# Side-chain changes in a minibinder for an arginine repressor

The starting design was a 63-residue minibinder, modelled with two helices and a short strand lying against a mostly nonpolar sheet on an arginine repressor from unclassified Armatimonadota.

Target: MAILSEQRREVIRRLLASGQVKAQDDLVRMLKAQGYSATQSSISRDLRSLGAVRQNGRYVLPSRVSLPLGLDRSCVVAILPAGPHMLVVRTTIGSATRLALEVDNQGWEEVVGTVAGDDTIFIATPDAGAQTVLMKRLLPGVDRG

Starting binder: SRYARFFGNLGSEESKERRFREFLRLALRHGISREGLKESARALARYFRVKDPEEFVRRAFAQ

Predicted starting complex, target first:
């Protein structure tokens, strides 16, 4: 038995495929124009359930992957805090660019941005508190190193 | 040689400075203060035992 929220999600899929959805408010407006009940919070949940990602300033569904890139922390060799705004991450050779892309793709507020070399990532953090949270997220294993 | 690999495979002081300037430009664009970034630069200089830490910091911010 289908439920009404599944019907709305199917309409969302078609709207995302059109390439015209740049913001969640676009979806709310478009759904209401088609007679569907929609709120920002319900649309946000639907987008997460569908695995929608932002690409080129638009919301899209990946054709092969329903989720963003993962985060493989097994390549991390060392993490070194450098003052309150810089985290230096050493990786196995050749892994730094991939890990930096995976980190960026997480959308974490603790990450202002990354600069990657062959085996090193510089990560900008807004303050020391954010830096501490980020260190815990990047350490191999459960909690701490 | 561990410090050379830490900044990538080039190992030159110019390559190290270039990557750090990219970081500084990104961080400043997003509103991180110059004073806080100088603290980060000094910490980095200590970790890598650069020859002249104050010159390292000064050159990084001269661009």
């Amino acid at each position: 038995m289908a439920i009404l929220s599944e019907q709305r999600r199917e309409v969302i899929r078609r709207l995302l495929a059109s390439g015209q959805v740049k913001a969640q408010d676009d979806l709310v407006r478009m759904l209401k124009a088609q007679g569907y009940s929609a709120t920002q919070s319900s649309i946000s949940r639907d987008l997460r359930s569908l695995g929608a990602v932002r690409q080129n300033g638009r919301y899209v569904l990946p054709s092969r992957v329903s989720l963003p890139l993962g985060l493989d922390r097994s390549c991390v060799v060392a993490i070194l805090p450098a003052g309150p705004h810089m985290l230096v991450v050493r990786t196995t050779i050749g892994s730094a660019t991939r890990l930096a892309l995976e980190v960026d793709n997480q959308g974490w507020e603790e990450v202002v941005g990354t600069v990657a070399g062959d085996d090193t990532i510089f990560i900008a953090t807004p303050d020391a508190g954010a830096q501490t949270v980020l260190m815990k997220r990047l350490l191999p294993g459960v909690d701490r190193g | 040689s561990r410090y050379a690999r830490f900044f990538g495979n080039l190992g030159s002081e110019e390559s190290k400075e270039r990557r750090f300037r990219e970081f500084l430009r990104l961080a400043l664009r997003h509103g991180i203060s110059r004073e806080g970034l100088k603290e980060s630069a000094r910490a980095l200089a200590r970790y890598f035992r650069v020859k002249d830490p104050e010159e390292f910091v000064r050159r990084a911010f001269a661009q």

Residues numbered 80 or higher below belong to the target, and the rest to the binder. On the first helix, Phe20 and Phe23 covered target Met86 and Phe122, while Leu26 and His30 lay against Val112. The second helix ran along the target from Leu80 to Met86. All structures, and every verdict on binding, came from computation rather than measurement.

## Valine in place of Leu26, glutamate in place of Ser40

Leu26 rested on target Val112 and Gly113, and Ser40 hydrogen-bonded to the backbone of Ala82 and His85. This variant was predicted to bind far more weakly than the start. Val26 no longer reached Val112, and Glu40 lost the Ala82 bond. Either loss could have been responsible.

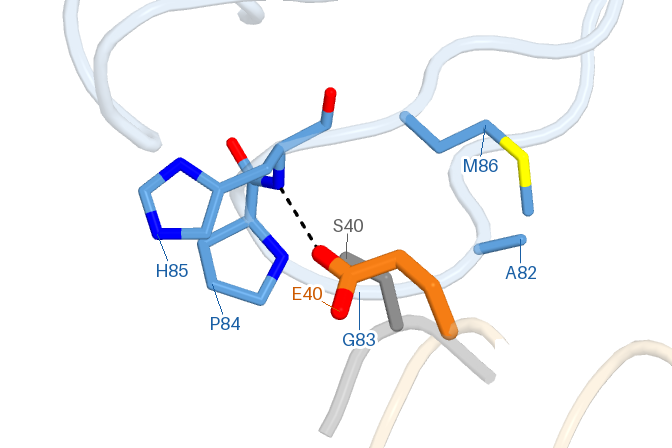
Glutamate in place of Ser40 near target Ala82 to Met86, with the old side chain gray, the new one orange and the target blue. Dashes in these pictures mark polar contacts in a single prediction; the text counts only contacts that most of the models share.

## Asparagine in place of Phe23

Phe23 sat against target Met86, Phe122, Ile123 and Ala124. The change was predicted to weaken binding. Asn23 touched only Gly113 and the binder shifted, probably because a small polar amide could not cover that greasy patch.

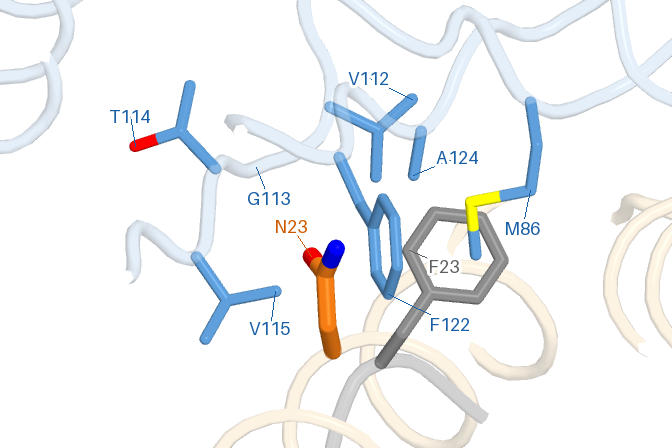
Asparagine in place of Phe23, with target Met86, Gly113 and Phe122.

## Glutamate in place of Arg2

Arg2, near the binder's N-terminus, had no consistent partner on the target. The variant ranked about level with the start. Glu2 found no partner either, which may explain why reversing the charge mattered little.

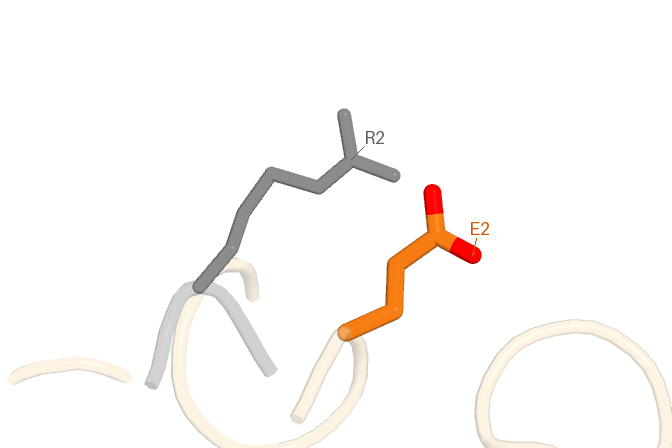
Glutamate in place of Arg2, with no target residue close enough to show.

## Phenylalanine in place of Ile32, glycine in place of Leu44

Ile32, between the helices, touched target His85 and Val112, while Leu44 touched Met86. Together the changes were computed to be strongly unfavorable. Phe32 additionally reached Ala124 through Pro126, but Gly44 only grazed the target. Glycine may have left a cavity and loosened the helix, though its effect was not isolated.

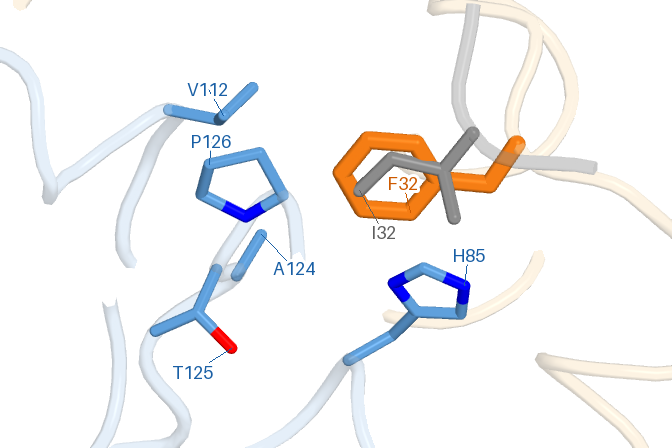
Phenylalanine in place of Ile32, with target His85, Val112 and Pro126.

## Tyrosine in place of His30, arginine in place of Leu44

His30 leaned on target Val112, and Leu44 on Met86. The variant ranked far worse, and no reliable binding arrangement emerged. Burying arginine's charge beside Met86 was a plausible problem, but the larger ring at 30 could also have contributed.

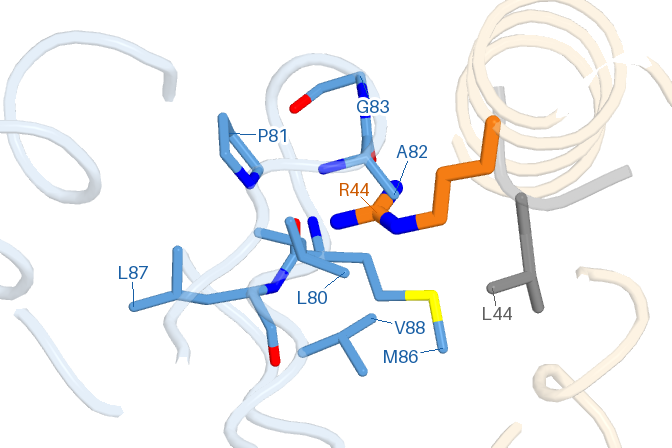
Arginine in place of Leu44, near target Ala82, Met86 and Val88.

## Serine in place of Arg2, leucine in place of Ser40

Arg2 lacked a regular contact, whereas Ser40 bonded to the target backbone. Predicted binding was much weaker, with the binder's placement uncertain. Leucine was the likelier cause, being bulkier and unable to replace the hydroxyl's hydrogen bonds.

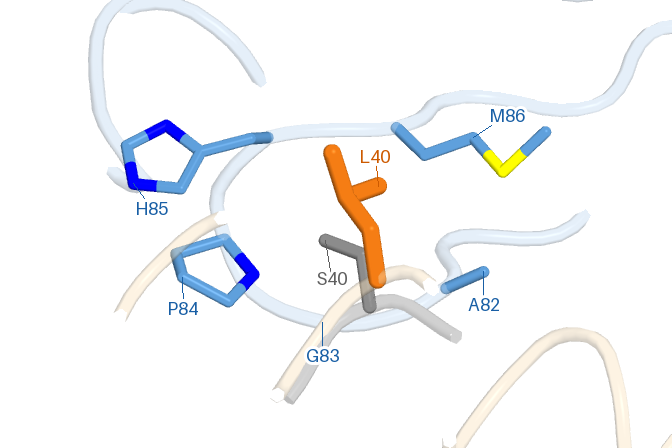
Leucine in place of Ser40, beside target Ala82 to Met86.

## Glutamate in place of Arg5

Arg5, on the binder's strand, made no lasting target contact. Predicted binding was essentially unchanged. Glu5 also stayed clear, suggesting that this side chain mostly faced solvent.

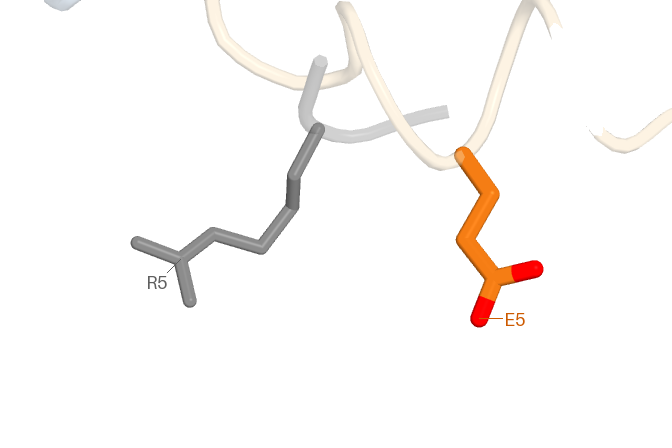
Glutamate in place of Arg5, with no target residue within drawing range.

## Tyrosine in place of Ile32, valine in place of Leu37

Ile32 contacted target His85 and Val112, and Leu37 brushed His85. This pair was predicted to bind far worse and gave no trustworthy pose. Tyrosine might have crowded the site, or valine, a poor helix former, might have unsettled the second helix.

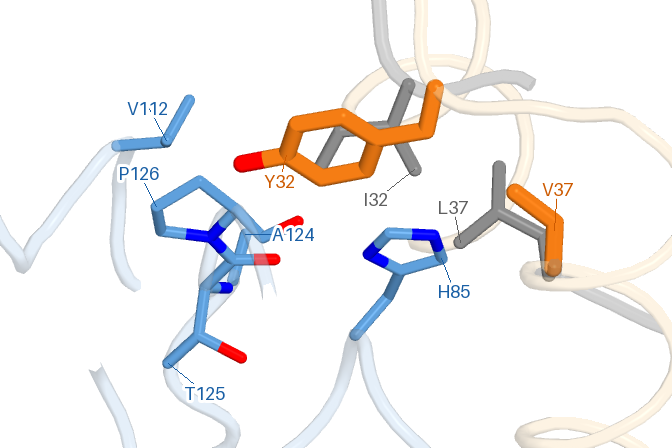
Tyrosine in place of Ile32 and valine in place of Leu37, with target His85 and Val112.

## Arginine in place of Ala27, valine in place of Ile32

Ala27 just reached target Ala124, near Ile32's contacts with His85 and Val112. The variant ranked far below the start, and its docking was unresolved. There may have been no room for arginine, although shortening residue 32 could also have cost packing.

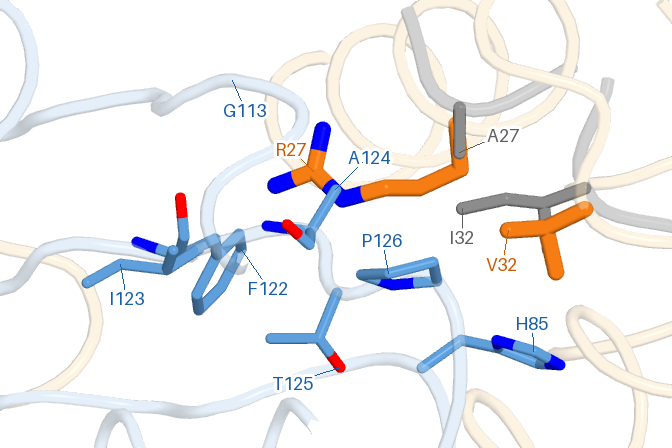
Arginine in place of Ala27 and valine in place of Ile32, near target His85 and Ala124.

## Isoleucine in place of Ser40, lysine in place of Arg46

Ser40 bonded to target Ala82 and His85, while Arg46 had no stable contact. The changes were predicted to weaken binding sharply, leaving no dependable pose. Since lysine preserved the charge, suspicion fell on isoleucine, another nonpolar group facing the target backbone.

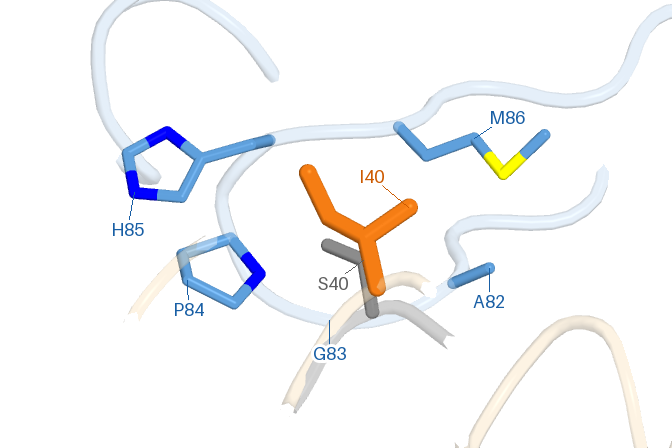
Isoleucine in place of Ser40, alongside target Ala82 to Met86.

## Serine in place of Asn9, leucine in place of Lys16

Neither Asn9, in a loop, nor Lys16, on the first helix, consistently touched the target. This variant was predicted to bind more tightly and became the current lead. Ser9 hydrogen-bonded to target Asp119, and Leu16 lightly touched Phe122. Either could have helped. Elsewhere, Ser40 traded its His85 bond for contact with Met86.

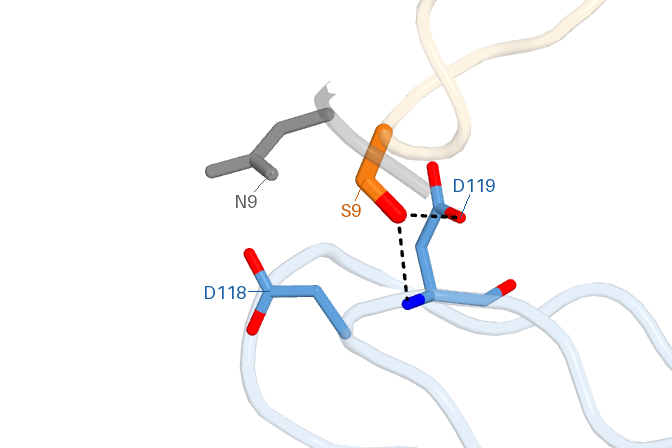
Serine in place of Asn9, with target Asp118 and Asp119.

## Methionine in place of Arg19

In the current lead, Arg19 lay across target Val115 and Phe122. The change was predicted to strengthen binding and was carried forward with Ser9 and Leu16. Met19 kept both contacts and added Ala116 and Thr120, while Tyr3 met target Ala116 and Phe48 met Arg90. A flexible, uncharged chain probably suited this nonpolar surface better.

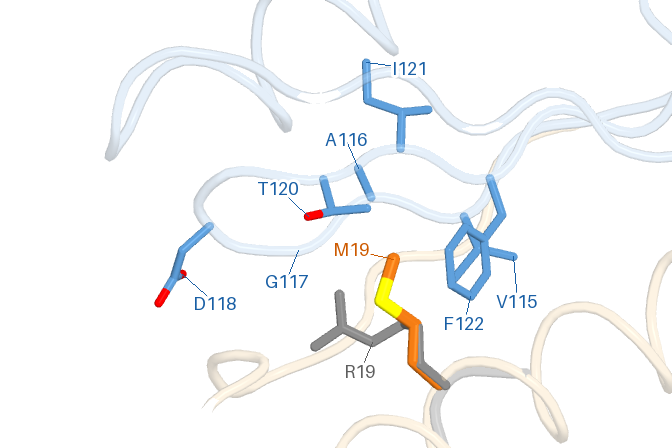
Methionine in place of Arg19, with target Val115, Ala116, Thr120 and Phe122.

## Glutamine in place of Leu10, leucine in place of Phe23

Leu10 touched target Thr120, and Phe23 still covered the Met86 and Phe122 patch. The variant ranked worse than the current lead. Gln10 lost its contact and the binder shifted, although Leu23 kept the ring's partners and added Thr114 and Val115. The cost may have come from Gln10 or from a poorer fit without the ring.

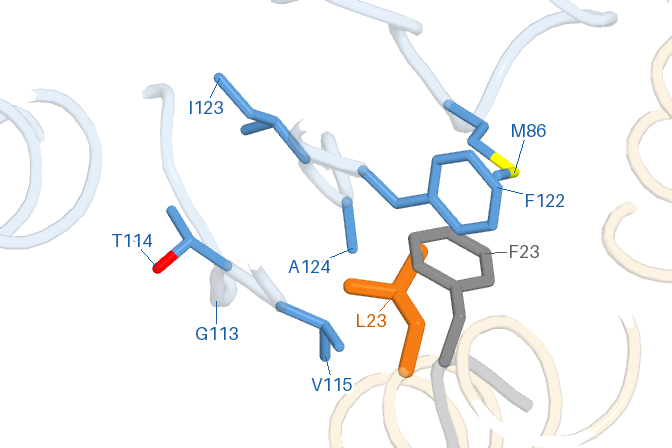
Leucine in place of Phe23, with target Met86, Val115 and Phe122.

## Tyrosine in place of Leu10, leucine in place of Phe20

Leu10 rested on target Thr120, and Phe20 on Met86. The prediction was about the same as for the current lead, which stayed. Both replacements only skimmed the target, but the binder moved and Ser40 gained backbone bonds to His85 and Met86, perhaps compensating.

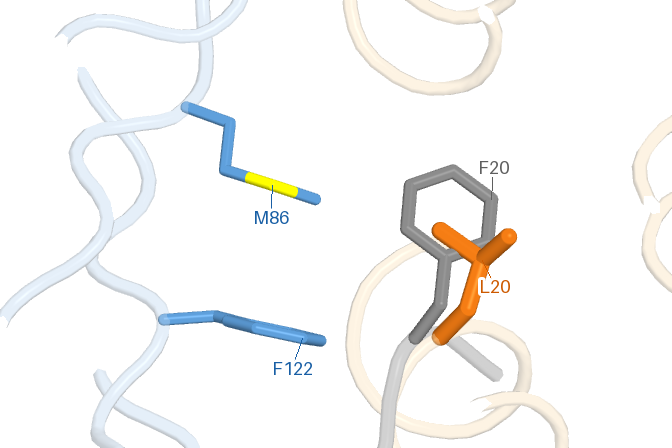
Leucine in place of Phe20, with target Met86 and Phe122.

## Aspartate in place of Ser40

Ser40 now bonded to the backbone of target Ala82 and touched Met86. The change was computed to be roughly neutral and was not kept. Asp40 bonded to the backbone of His85 and Met86 instead, suggesting that another short polar side chain could fill the role.

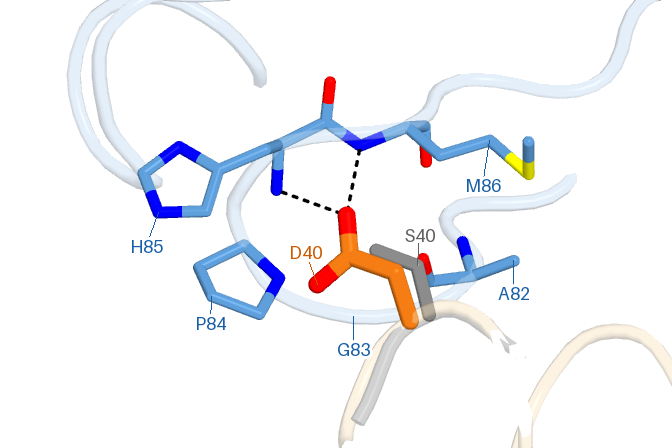
Aspartate in place of Ser40, among target Ala82 to Met86.

## Lysine in place of Arg5, leucine in place of Ile32

Arg5 now grazed target Thr97 and Ala116, and Ile32 still met His85 and Val112. This variant ranked alongside the current lead without replacing it. Lys5 made no persistent contact, and Leu32 kept both partners, presumably because its size and character matched isoleucine's.

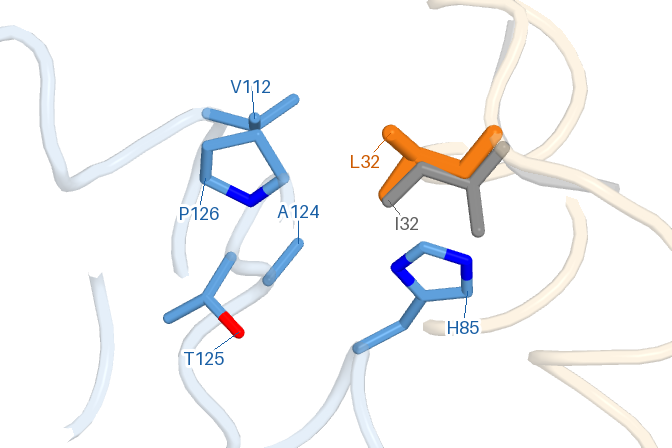
Leucine in place of Ile32, with target His85 and Val112.

## What this target wants

The best design carried Ser9, Leu16 and Met19. It was predicted to bind far better than the start, with a confidently modelled interface.

Final binder: SRYARFFGSLGSEESLERMFREFLRLALRHGISREGLKESARALARYFRVKDPEEFVRRAFAQ

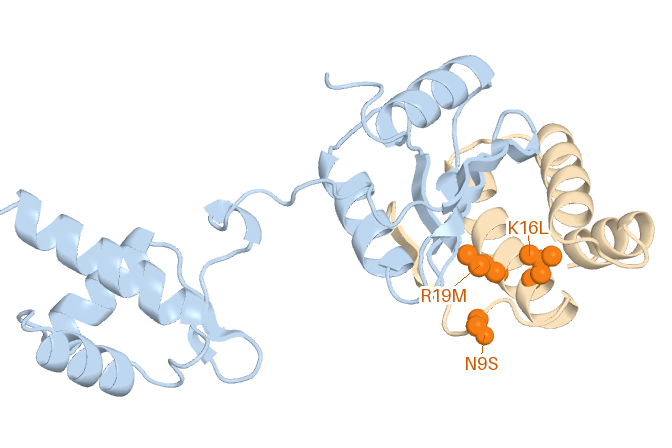
The final complex, with the target pale blue, the binder pale orange and the changed side chains as orange spheres.

In that model, the binder's N-terminal segment paired with the backbone of target Thr114 and Ala116. Arg2 formed a salt bridge to Asp104, though glutamate had been tolerated there earlier. Neither Ser9 nor Leu16 showed a firm contact, so their benefit remained unexplained.

The predictions favored nonpolar coverage of target Val115, Met86 and Phe122, with methionine at 19, phenylalanine at 23 and leucine at 44. They supported keeping Leu26 and His30 near Val112 and Gly113, with isoleucine or leucine at 32. Position 40 suited serine or aspartate, both short enough to bond neatly to the target backbone, and Tyr47 covered Leu80 to Ala82 beyond it.

The clearest change to avoid was polar asparagine at 23. Longer or nonpolar residues at 40, glycine or arginine at 44, aromatics at 32 and arginine at 27 also looked unfavorable, but each was tested only alongside another change.